The target was the flagellar transcriptional regulator FlhC.

Target sequence: MSEKSLVNEMQQVQLAIELIELNARLQVLESETDLSRGRLIRLYKEVRGMSPPKGMLPFSTDWFTTWLPNIHSSLFYGIYRRLTEEQGCERMEGLVKAYRLYLEQVDLDGEEPVLGLTRAWTLVRFFESGMFELFECTSCHGQFVNHAHTPCHDFVCGICQPPSRAGKTRKRKSAPVDTGREPIKVKA

Starting binder sequence: SKKYLRIMLIFIFILAQGLDSEQQKEFMAIFKELTREYEAEGETEEAEEKKIKKLLDKVYELLAKKNQ

All structures and outcomes described here were predicted by computation, and none was checked by experiment.

The first variant, Phe11Tyr, was predicted to be advantageous. Position 11 lay on the binder's first helix, where phenylalanine had rested against target Cys140, Phe144 and Ile159, and tyrosine kept all three partners. Nearby, binder Arg6 formed a salt bridge with target Glu111 in place of its packing against Gly110 and Glu111. Binder Ile10 also reached target Val106, while binder Leu9 left target Asp109. The added hydroxyl had no evident hydrogen-bond partner, so the benefit may have come from these adjustments along the helix. This variant became the parent sequence.

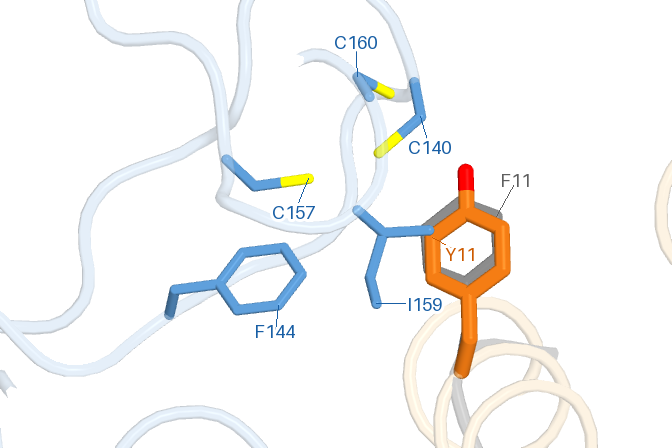
Phe11Tyr is shown with the old side chain in gray, the new one in orange, and target residues including Cys140, Phe144 and Ile159 in blue. Dashes in these pictures mark polar contacts in a single prediction; the discussion ignores those that don't recur across predictions.

With Ile14Leu, computed binding went down. The isoleucine, about a turn further along the first helix, had fitted against target Ile71, Ser74, Leu75 and Phe144, and leucine kept all but Ile71. The two side chains are equally large and similarly hydrophobic, but isoleucine branches closer to the backbone, which suggested that this patch was sensitive to shape.

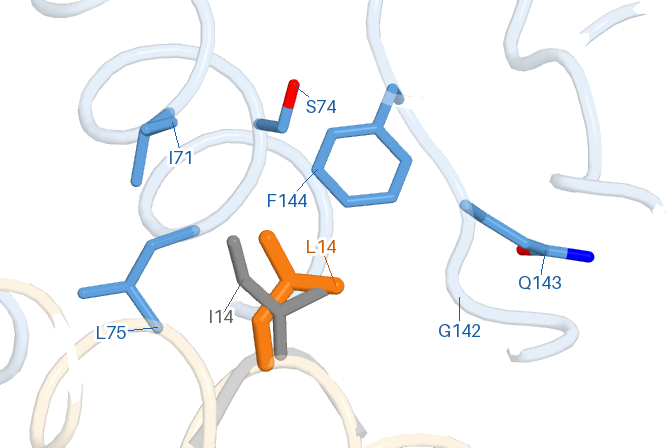
Ile14Leu is shown among target Ile71, Ser74, Leu75 and Phe144.

Glu39Lys was predicted to be tolerated, with no real gain or loss. Neither side chain made a lasting contact with the target from this site on the binder's second helix, which probably explained why even a charge reversal mattered so little. The parent sequence was retained.

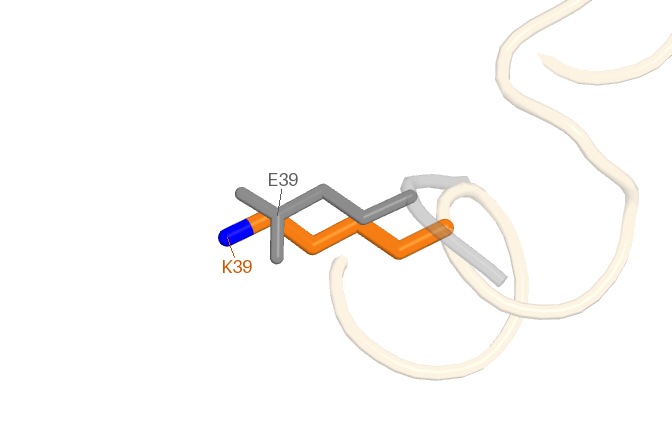
Glu39Lys is shown with no target residue near enough to be drawn.

Lys32Asn likewise came out level with the parent sequence in the prediction and was set aside. This second-helix position had no consistent partner on the target as either lysine or asparagine. Binder Gln24 did lose its hydrogen bond to target Arg82, at no apparent cost.

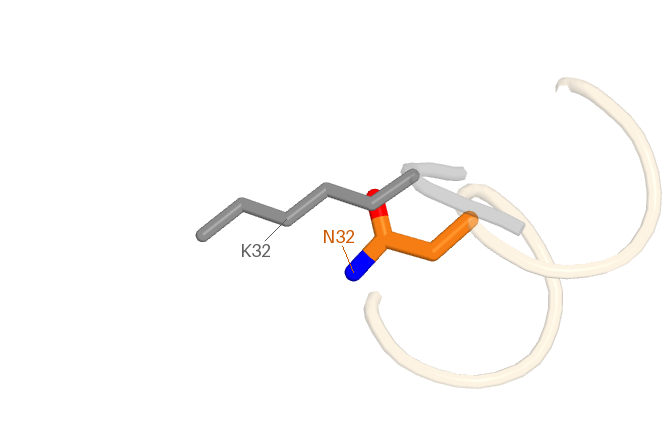
Lys32Asn is shown with no target residue within drawing range.

Ile14His was far less likely to bind, by the model. Histidine kept the contacts with target Ser74, Leu75 and Phe144, added Ile159, and replaced the packing against Ile71 with a hydrogen bond to that residue's backbone. That bond probably could not repay the cost of burying a flat, polar ring among mostly hydrophobic neighbors. Both replacements for Ile14 had now given up the snug contact with Ile71, and the polar one fared worse.

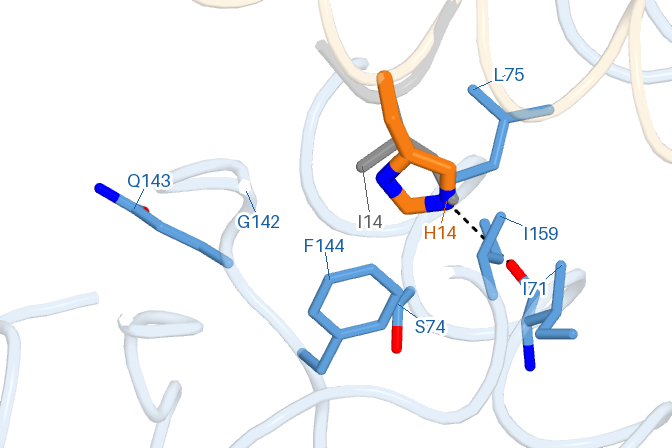
Ile14His is shown with target Ile71, Ser74, Leu75, Phe144 and Ile159.

Gln24Tyr came out ahead in the prediction. Near the start of the binder's second helix, glutamine had both hydrogen-bonded to target Arg82 and lain against it, whereas tyrosine kept only the packing. The binder also shifted on the target. Its Gln17 exchanged a hydrogen bond to the backbone of target Leu75 for one to Arg82 and gained contact with target Ile79, while binder Phe13 met Leu75. An aromatic ring offers a broad face to an arginine side chain, so a plausible reading was that tyrosine supported Arg82 while Gln17 took over the hydrogen bonding. Phe11Tyr/Gln24Tyr was carried forward as the parent sequence.

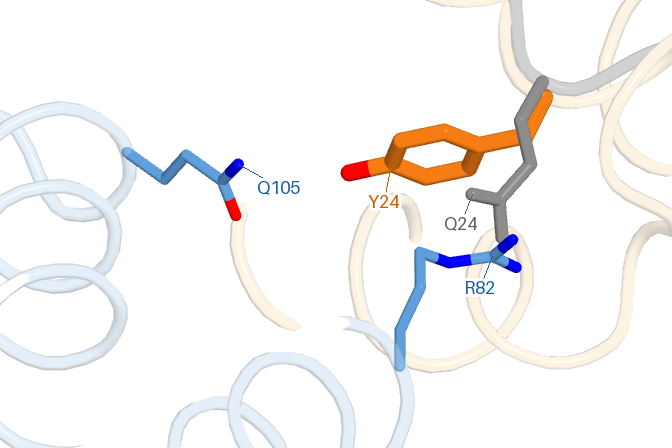
Gln24Tyr is shown beside target Arg82 and Gln105.

Phe13Leu left computed binding essentially unchanged and was not adopted. The binder moved somewhat, but leucine reached the same target residues, Leu75 and Gln105, that phenylalanine had. This first-helix site apparently did not need an aromatic ring, provided a hydrophobic side chain covered it.

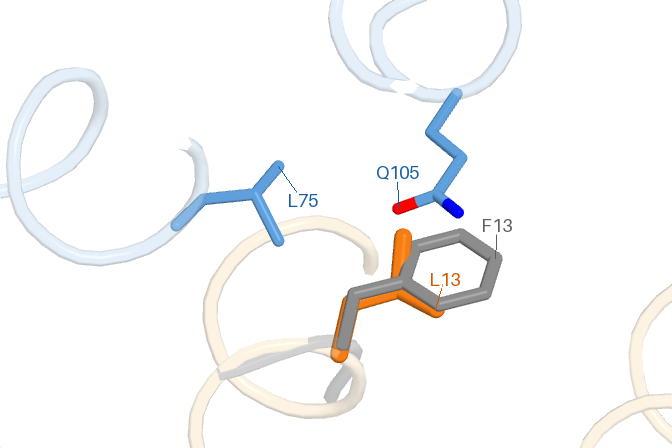
Phe13Leu is shown next to target Leu75 and Gln105.

Tyr11Arg was neither superior nor inferior by the score. In the current parent sequence, tyrosine lay against target Cys140 and Ile159. Arginine lost Cys140 but stayed on Ile159 and hydrogen-bonded to its backbone. As the binder repositioned, its Ile14 picked up target Gly142 and its Phe13 left target Leu75. The long aliphatic stem of arginine may have stood in for the ring, with the new hydrogen bond offsetting lost packing. Tyrosine was kept.

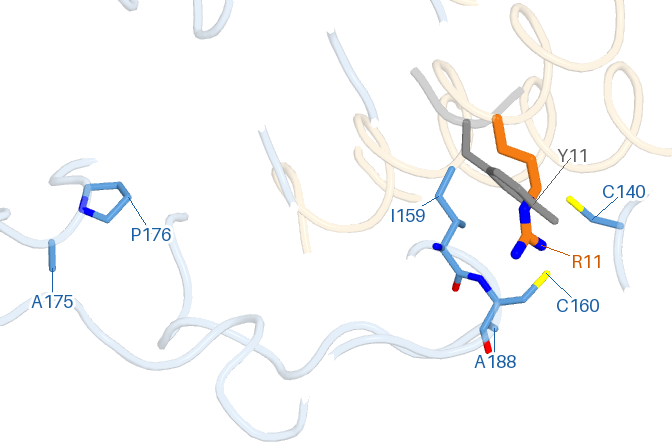
Tyr11Arg is shown near target Cys140, Ile159, Cys160 and Pro176.

Tyr4Phe was predicted to be neutral and was not taken forward. Neither ring held a stable contact with the target from this position near the binder's N-terminus, so removing the hydroxyl had no interaction to disturb.

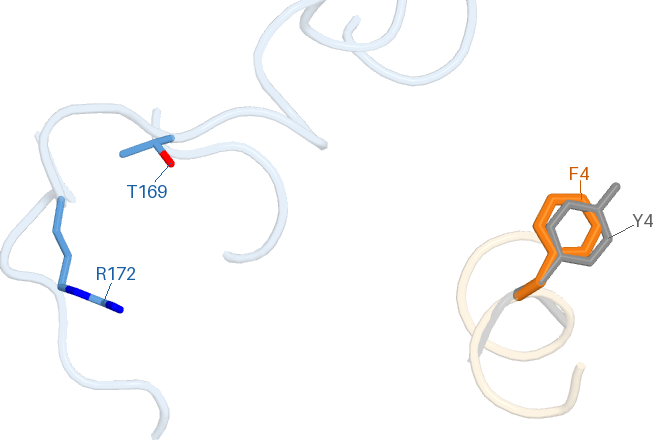
Tyr4Phe is shown with target Thr169 and Arg172.

For Arg6His, the prediction was again about even with the parent sequence. Arginine had formed a salt bridge from the first helix to target Glu111. With the binder slightly differently placed, histidine instead leaned on target Val106 and hydrogen-bonded to its backbone. One interaction seemed to compensate for the other, so the salt bridge looked replaceable, although Arg6 stayed in the design.

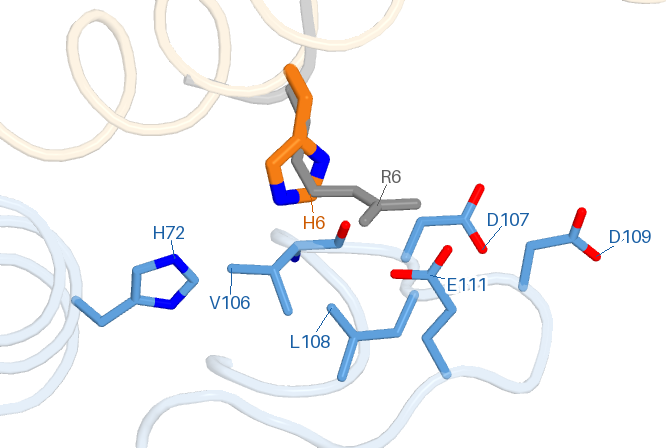
Arg6His is shown with target His72, Val106 and Glu111 and the intervening loop residues Asp107, Leu108 and Asp109.

Ser21Tyr was predicted to be damaging. Serine, at the beginning of the binder's second helix, had made a hydrogen bond to target Glu86. Tyrosine found no lasting partner, and the binder's placement changed. Both residues carry a hydroxyl, but tyrosine holds it much further from the backbone, probably too far out to meet the same carboxylate.

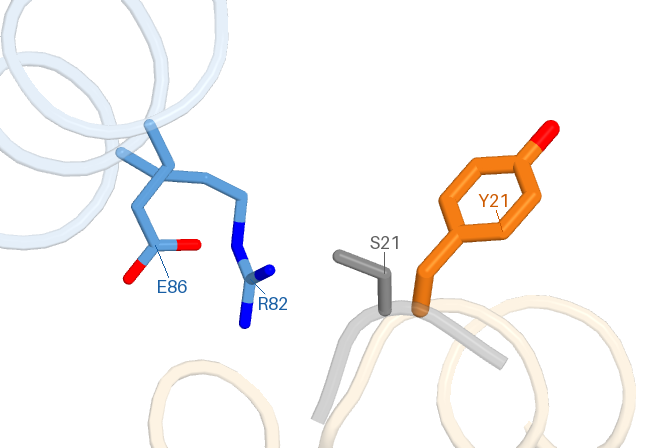
Ser21Tyr is shown near target Arg82 and Glu86.

Computed binding fell sharply with Ile7Lys. The isoleucine on the first helix had sat against target Leu68, whereas lysine only grazed Trp67, Leu68, Asp109 and Glu111. The binder shifted, and the disturbance spread to its neighbors: binder Ile10 left target Ile71 and His72 for Asp109 and Glu111, binder Leu9 met Asp109, and binder Arg6 lost its salt bridge to Glu111. The nearby acidic residues might have seemed to invite a lysine, but the result suggested that hydrophobic contact here helped hold this end of the helix in place.

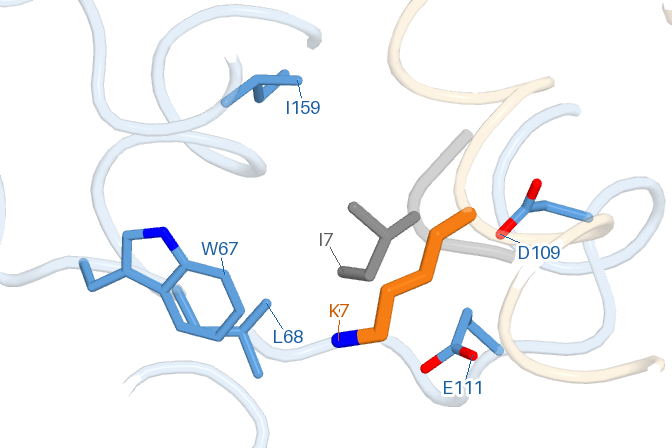
Ile7Lys is shown with target Trp67, Leu68, Asp109 and Glu111.

Phe13Tyr came out behind in the prediction. Tyrosine kept the contacts with target Leu75 and Gln105 and added Ile79, with some movement of the binder, so the contacts alone did not explain the decline. Since leucine had been tolerated here, one possibility was that the hydroxyl brought a polar group against Leu75 and Ile79 without a partner to satisfy it.

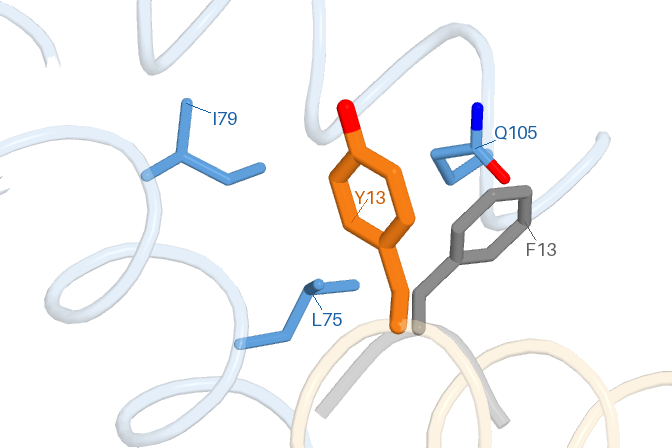
Phe13Tyr is shown against target Leu75, Ile79 and Gln105.

Tyr4Glu made no appreciable difference to computed binding and was not kept. Like tyrosine and phenylalanine, glutamate did not engage the target in any sustained way, although binder Arg6 gained a hydrogen bond to the backbone of target Val106. Acceptance of both aromatic and acidic side chains was consistent with a position outside the interface.

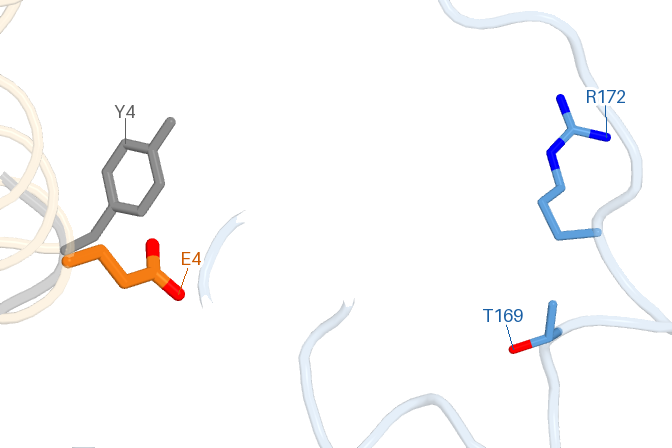
Tyr4Glu is shown with target Thr169 and Arg172.

Tyr24Val was inferior by the score. Where tyrosine had lain against target Arg82, the short valine scarcely reached it. The binder shifted, losing both the hydrogen bond from its Gln17 to Arg82 and the contact between its Phe13 and target Leu75. These two interactions had arrived with Gln24Tyr, which supported the idea that the large ring helped set the binder's placement.

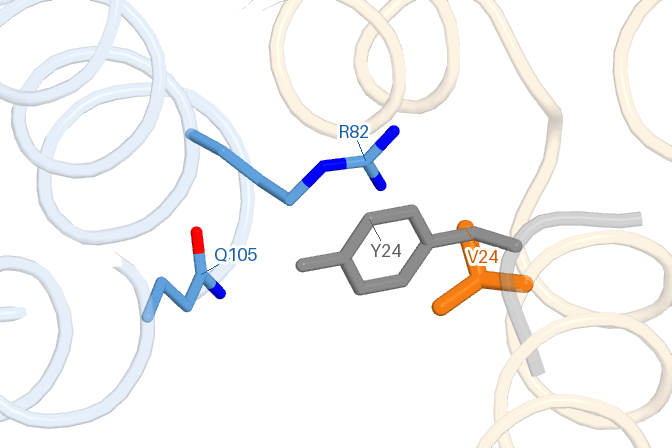
Tyr24Val is shown beside target Arg82 and Gln105.

The best design overall was therefore Phe11Tyr/Gln24Tyr, which came out ahead of the starting binder in the prediction and had a confidently modelled interface.

Final binder sequence: SKKYLRIMLIYIFILAQGLDSEQYKEFMAIFKELTREYEAEGETEEAEEKKIKKLLDKVYELLAKKNQ

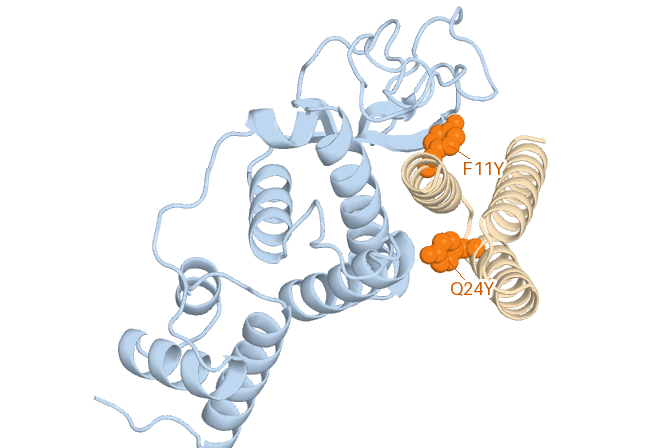
The whole final complex is shown with the target in pale blue, the binder in pale orange, and the side chains changed by Phe11Tyr/Gln24Tyr as orange spheres.

Against FlhC, the predictions favored a binder whose first helix laid a well-fitted hydrophobic face along the target surface from Leu68 to Leu75. Binder Ile7 covered Leu68, Ile10 met Ile71, His72, Leu75 and Val106, and Ile14 fitted against Ile71, Ser74, Leu75 and Phe144. Positions 7 and 14 were best left as isoleucine among the residues tried: a charged or polar replacement was very costly, and even leucine fell short at 14. Binder position 13 accepted phenylalanine or leucine but disfavored tyrosine. Position 11, beside target Cys140 and Ile159, favored tyrosine over phenylalanine and accepted arginine equally well, while binder Leu15, which was never varied, also touched Cys140.

At the more polar end of the site, the predictions favored surrounding target Arg82, with a tyrosine ring at binder position 24 and hydrogen bonds from binder Gln17 and the backbone of Leu19. They also favored the small Ser21 for its hydrogen bond to target Glu86. A short side chain at 24 and a bulky one at 21 were both to be avoided. Binder position 6 could use either arginine or histidine, and the mutations tried at 4, 32 and 39 had little effect. Throughout, keeping the hydrophobic fit and the arrangement around Arg82 appeared to matter more to predicted binding than adding contacts.